Researcher: The target is an arrestin-like N-terminal domain-containing protein from the TACK group.

Target sequence: MSVFKKLKEKVTPPKARLTIELKKPFFILGDSVEGIVQVESQEEFDCTEIRCELECVEKMRRIRRVYDAALKREIEQQVWESAILFSTKHPLTGTMRIPEGFVQSFPFKIAIPLSAQPSFKSLDRIVVWSLKGVAAVEGRPDATSRTIEIQVTHPSQVPQPAVSTFTCKYCGTIYPESEVKCPNCGAPRTL

Starting minibinder: QLKINVYIFTFADPKGEVIKLLIIEVEDENGNTYYYLFWLIKDKKGKWRLYDVKTGKFVYKEQ

Folding the sequences together gives this model.
């Protein structure tokens, strides 16, 4: 019986660093999550795709009754239960060869369904939206970025633009543009 | 001069408690934008506190 040579490098991911860069940490349901995946590789390898994964996970604290053999009765136990509410694997490339010393950025724009759940945080319920960059490979673990949390909010709560204001040059009162004269001293608004 | 925008988003949990997400957007004189995110939620004692999203910790103030 011959000894089969183990290829330890085949059971580890490629030596590639993936990072996700965002211009803002929050997004609106019904809009898109925009950013880039940057890939830096110290290793030459064949990549089946580079993708960005957007995922929404709900975690809920529940009380469960379990049998305790030592006490010979049911006890109440608090457990965290998870459910995936939304998951998409957004491809950025097809199959490609990644050379040693590769550095490239891949922009993404991933639609958020209007029907999805917004971010949420309480003691008993957490809804977390996250992003992960992936350089997929066959026959090895994928190379991945760290998971990045984002906040996703309802469109009905989009802030209104600030109302333009004027400063009275006579008394210094700040008032909205809907006033044609200073509400404090009565001075007319000038250009 | 700093330009500061404050966004407040209101949510109801399944128990009907109202929570808020506060997002403070700061633009400096060079046009760089910075974000500070807080959840306004109840702690284990039922008291409303700010939770800093970046640090993962409640904002604690000694009294």
């Amino acid at each position: 019986m011959s000894v089969f040579k183990k290829l330890k490098e085949k059971v580890t991911p490629p030596k590639a660093r993936l990072t996700i860069e965002l211009k803002k940490p929050f997004f609106i349901l019904g809009d898109s999550v925009e950013g880039i995946v940057q890939v830096e590789s110290q290793e030459e390898f064949d990549c089946t795709e580079i993708r960005c994964e957007l995922e929404c996970v709900e975690k809920m604290r529940r009380i469960r009754r379990v049998y305790d053999a030592a006490l010979k009765r049911e006890i109440e136990q608090q457990v965290w239960e998870s459910a995936i509410l939304f998951s998409t694997k957004h491809p950025l490339t097809g199959t490609m060869r990644i050379p040693e010393g590769f550095v490239q950025s891949f922009p993404f724009k991933i639609a958020i369904p209007l029907s999805a759940q917004p971010s949420f945080k309480s003691l008993d319920r957490i809804v977390v939206w996250s992003l992960k960059g992936v350089a997929a490979v066959e026959g090895r673990p994928d190379a991945t970025s760290r998971t990045i949390e984002i906040q996703v909010t309802h469109p009905s709560q989009v802030p209104q633009p600030a109302v333009s204001t004027f400063t009275c040059k006579y008394c210094g009162t700040i008032y909205p543009e809907s006033e044609v004269k200073c509400p404090n001293c009565g001075a007319p608004r000038t250009l | 001069q700093l330009k500061i925008n404050v966004y407040i988003f209101t949510f109801a949990d399944p128990k009907g408690e109202v929570i808020k997400l506060l997002i403070i957007e700061v633009e400096d004189e060079n046009g760089n934008t910075y974000y500070y995110l807080f959840w306004l939620i109840k702690d284990k004692k039922g008291k409303w506190r700010l939770y800093d999203v970046k640090t993962g910790k409640f904002v604690y103030k000694e009294q």

Modeller: Every structure and effect on binding here is a computer prediction, not a measurement.

Researcher: Take the binder's valine 18 to lysine and leucine 21 to tyrosine, both in its second strand. Val18 has no lasting target contact, while Leu21 rests against target Gln151.

Modeller: Computed binding goes down, so the starting design remains the reference. The variant has no reliable placement on the target. Tyrosine may be too bulky there, but either edit could be responsible.

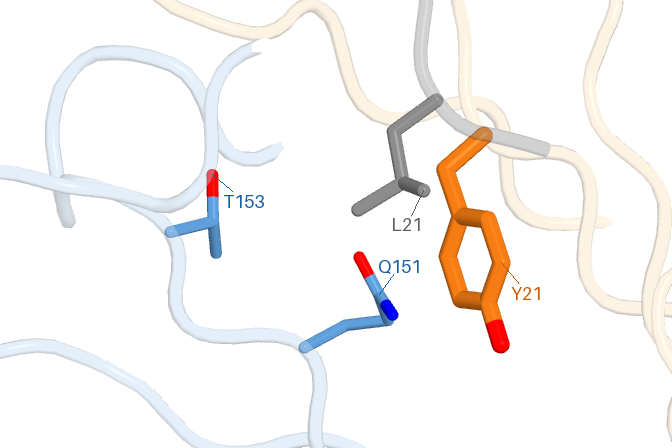
Leucine 21 to tyrosine near Gln151 and Thr153, with the old side chain gray, the new one orange and target residues blue. Each close-up shows one of several predicted models, with close polar atoms joined by dashes; the discussion ignores those that don't recur across predictions.

Researcher: What about phenylalanine 58 to tyrosine? Phe58, in the fifth strand, makes no regular target contact.

Modeller: Predicted affinity holds level, and the reference stands. Tyr58 only grazes target Leu123, probably too peripheral a contact to matter.

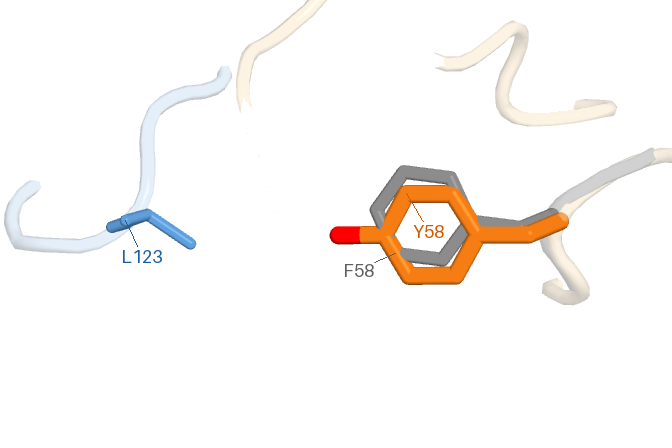
Phenylalanine 58 to tyrosine beside target Leu123.

Researcher: In the first strand, phenylalanine 9 to leucine comes with alanine 12 to serine. Phe9 lies against target Thr153, Gln157 and Pro159; Ala12 brushes Phe120.

Modeller: Predicted affinity rises, making this the reference. Leu9 keeps Thr153 and Pro159, and Ser12 still brushes Phe120. Binder Gln1 gains hydrogen bonds to target Tyr175 and Thr190, while binder Trp39 loses its bond to Gln151. The smaller leucine may let the strand settle differently, though neither edit can be credited alone.

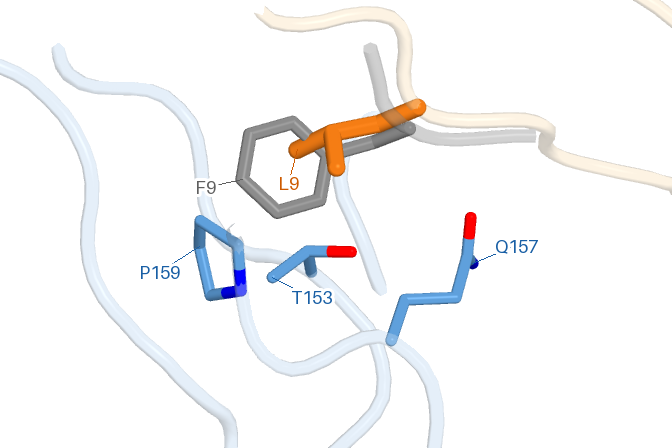
Phenylalanine 9 to leucine among target Thr153, Gln157 and Pro159.

Researcher: Consider glutamate 27 to asparagine with lysine 44 to methionine. Glu27, in the second strand, skims target Leu191, and Lys44, in a loop, skims Leu123.

Modeller: Computed binding is about the same, so neither is kept. Asn27 loses touch with the target, while Met44 settles against Leu123. That hydrophobic pairing is sensible, but the edits together bring no net gain.

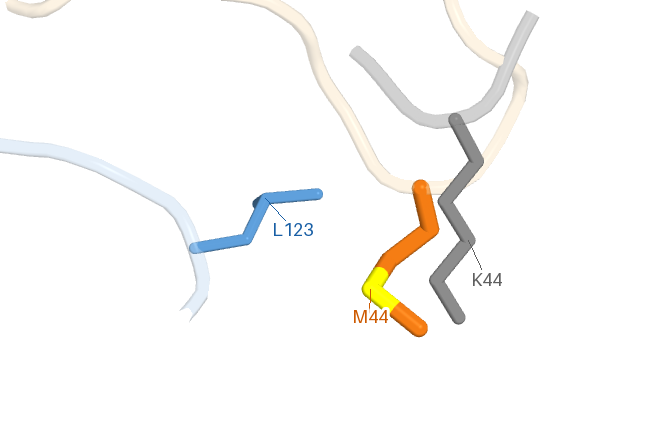
Lysine 44 to methionine beside target Leu123.

Researcher: And tryptophan 39 to phenylalanine? From the third strand, Trp39 covers target Ser119, Phe120, Lys121 and Gln151.

Modeller: The reference stays, with predicted affinity essentially unchanged. Phe39 retains Lys121 and Gln151, and binder Glu17 now meets Phe120. A smaller aromatic ring apparently suffices.

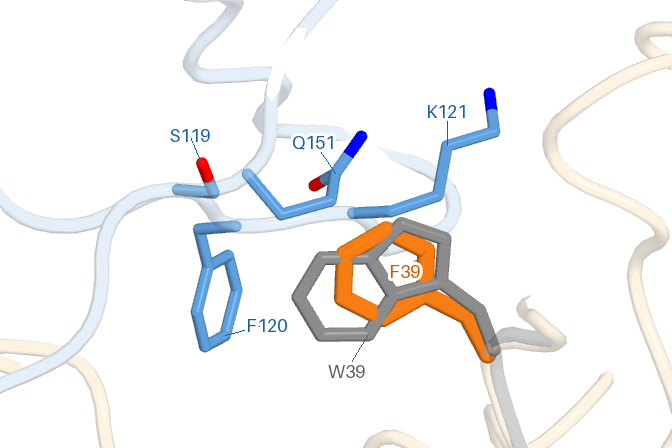
Tryptophan 39 to phenylalanine with target Ser119, Phe120, Lys121 and Gln151.

Researcher: How does threonine 10 to isoleucine fare? The backbone of Thr10, in the first strand, hydrogen-bonds to target Gln157.

Modeller: Predicted affinity falls, and threonine stays. Ile10 keeps that bond, but distant binder Gln1 loses hydrogen bonds to target Thr167, Tyr175 and Leu191. The local contacts don't explain the decline.

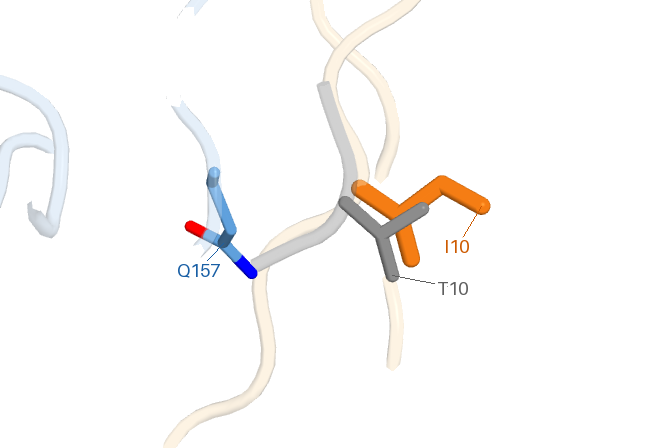
Threonine 10 to isoleucine beside target Gln157.

Researcher: Suppose we pair leucine 9 to serine with serine 12 to aspartate. Leu9 touches target Thr153 and Pro159, and Ser12 lightly meets Phe120.

Modeller: Computed binding hardly moves, leaving the reference in place. Ser9 trades its packing for a hydrogen bond to the backbone of target Gln157, and Asp12 has no lasting contact. The polar bond may offset the lost hydrophobic surface.

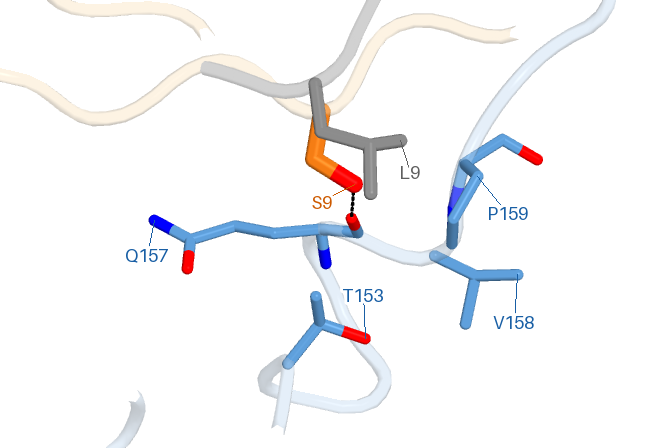
Leucine 9 to serine near target Thr153, Gln157 and Pro159.

Researcher: Take valine 6 to alanine with isoleucine 41 to valine. Val6 pairs its backbone with target Ala162 and Val163 and leans on Val163. Ile41, in the third strand, contacts Lys121.

Modeller: Down goes computed binding, and both edits are dropped. The binder sits differently: Ala6 keeps its bond to Ala162 but loses Val163 and meets Pro176, while Val41 still reaches Lys121. Alanine favors strands less than valine does and may loosen the pairing, although the edit at 41 could contribute.

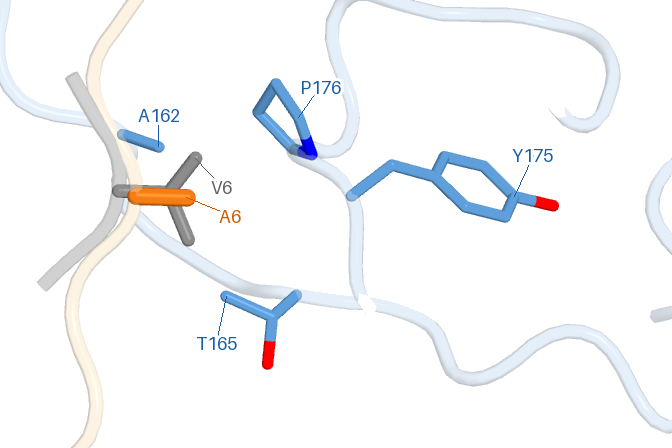
Valine 6 to alanine near target Ala162, Thr165, Tyr175 and Pro176.

Researcher: What of phenylalanine 11 to tryptophan plus isoleucine 19 to methionine? Phe11, in the first strand, contacts target Pro118, Ser119, Phe120 and Thr153. Ile19, in the second, contacts Phe120 and Lys121.

Modeller: There is no clear change in predicted affinity, so the reference holds. Trp11 touches Pro118, Thr153 and His154 and hydrogen-bonds to the Ser119 backbone, while Met19 keeps isoleucine's partners. The new bond may merely offset losses, such as position 11's contact with Phe120.

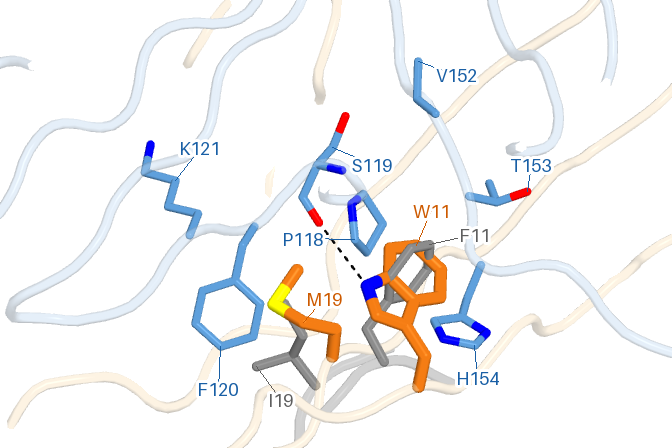
Phenylalanine 11 to tryptophan and isoleucine 19 to methionine, with target Pro118 through Lys121, Thr153 and His154.

Researcher: And phenylalanine 11 to methionine alone, replacing that same ring between target Phe120 and Thr153?

Modeller: Computed binding goes up, and this becomes the reference. Met11 lies against Thr153 and His154, binder Ser12 hydrogen-bonds to His154, and binder Glu17 reaches Phe120. A flexible hydrophobic chain may fit better than a rigid ring. Binder Gln1 loses the same bonds as in the Ile10 variant, so those losses alone are a poor guide.

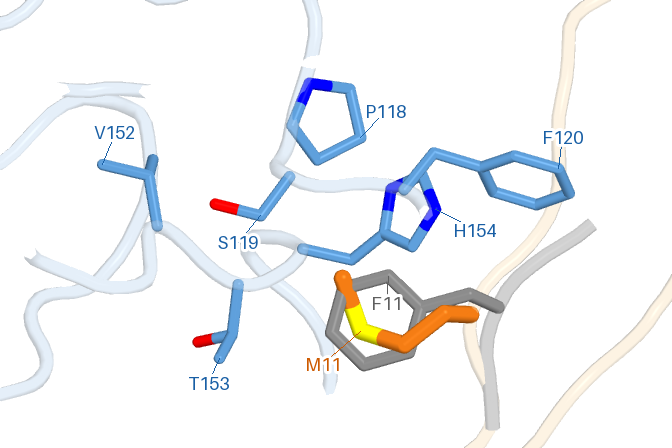
Phenylalanine 11 to methionine near target Pro118, Phe120, Thr153 and His154.

Researcher: What happens with isoleucine 19 to serine? Ile19 sits against target Phe120 and Lys121.

Modeller: Predicted affinity rises sharply, giving a new reference. Ser19 still touches Phe120 and adds a hydrogen bond to the Lys121 backbone. A small hydroxyl side chain can satisfy a loop's backbone as neither isoleucine nor methionine can, which may explain the gain. Farther away, binder Gln1 regains bonds to target Tyr175 and Leu191, and binder Leu2 gains one to Thr167.

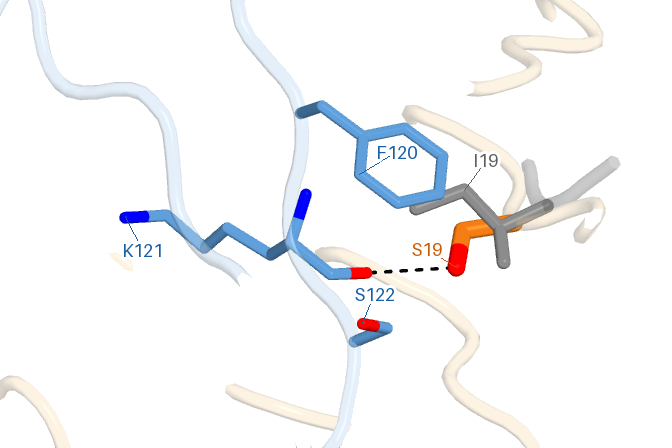
Isoleucine 19 to serine with target Phe120, Lys121 and Ser122.

Researcher: Consider leucine 2 to isoleucine with tyrosine 51 to phenylalanine. Leu2 pairs its backbone with target Thr167, and Tyr51, in the fourth strand, rests on Lys121.

Modeller: Computed binding stays put, as does the reference. Ile2 preserves the pairing and Phe51 still meets Lys121, suggesting the tyrosine hydroxyl is dispensable. Binder Glu29 loses its salt bridge to target Lys169 without evident cost.

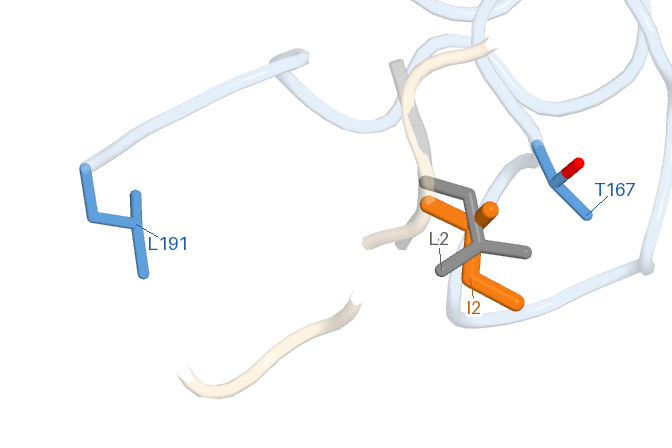
Leucine 2 to isoleucine near target Thr167 and Leu191.

Researcher: How about isoleucine 4 to leucine? Ile4 pairs backbone to backbone with target Thr165.

Modeller: It makes no real difference to predicted affinity and is not kept. Leu4 pairs the same way, presumably because either side chain supports the strand.

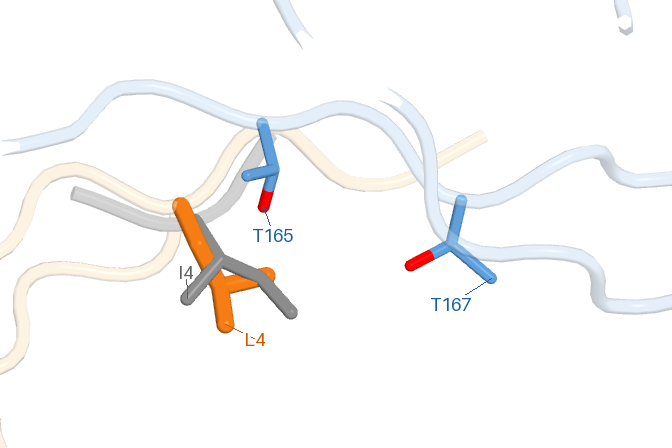
Isoleucine 4 to leucine near target Thr165 and Thr167.

Researcher: And isoleucine 8 to glutamate? Ile8, in the first strand, touches target Ala162.

Modeller: Predicted affinity is steady, so isoleucine remains. Glu8 gives up that contact, while binder Leu9 picks up target Pro159. The packing against Ala162 seems to contribute little.

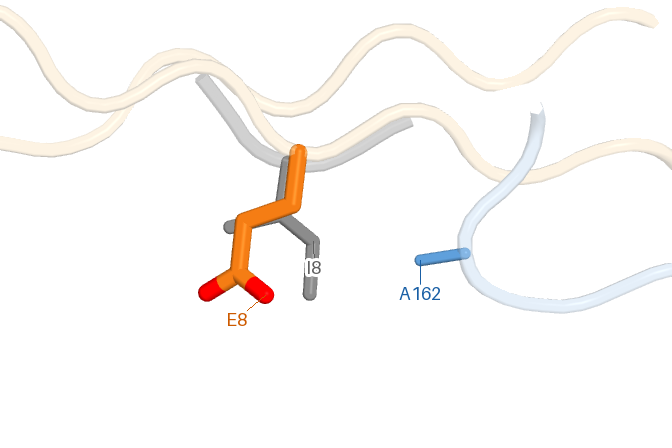
Isoleucine 8 to glutamate beside target Ala162.

Researcher: What about valine 6 to leucine? Val6 bonds to the backbone of target Ala162 and Val163, with its side chain against Val163.

Modeller: Computed binding is much as before, and the reference is retained. Leu6 loses the side-chain contact but keeps the pairing with both residues. Set beside the alanine variant, this hints that the pairing matters more.

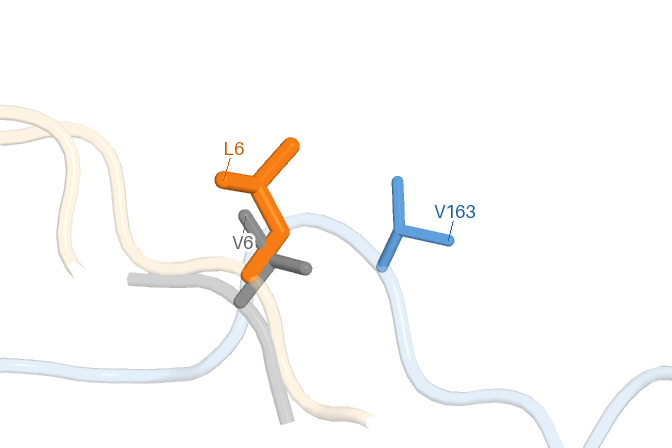
Valine 6 to leucine beside target Val163.

Researcher: Which design is best overall?

Modeller: The one carrying Leu9, Met11, Ser12 and Ser19, whose predicted binding is far above the starting design's.

Final sequence: QLKINVYILTMSDPKGEVSKLLIIEVEDENGNTYYYLFWLIKDKKGKWRLYDVKTGKFVYKEQ

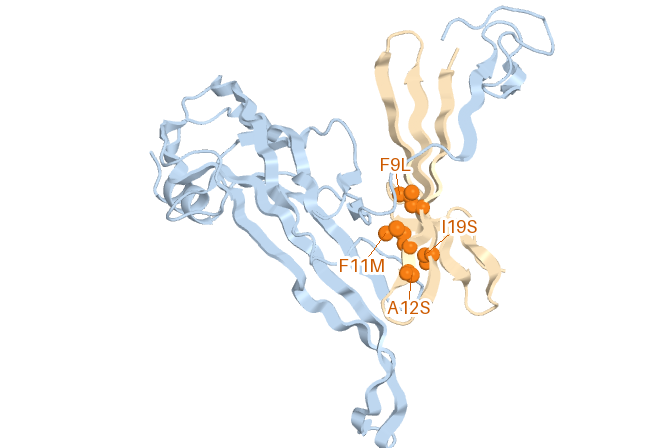
The final complex, with the target pale blue, the binder pale orange and side chains that differ from the start as orange spheres.

Researcher: What does this target want from a binder?

Modeller: The predictions favor a strand that pairs with the target from Ala162 to Thr167 through binder positions 2, 4 and 6, where branched hydrophobic residues serve well. At the target's Pro118 to Lys121 loop, they favor flexible methionine at 11 and especially small, hydrogen-bonding serine at 19. Aromatic rings at 39 and 51 cover Lys121, with phenylalanine tolerated at either, and binder Tyr35 and Ile23 meet target Phe26. Leucine suits position 9, at least alongside Ser12.

They argue against isoleucine at 10, shrinking 6 and 41 together, and combining lysine at 18 with tyrosine at 21. Extra contact with target Leu123 brings no predicted gain in these variants.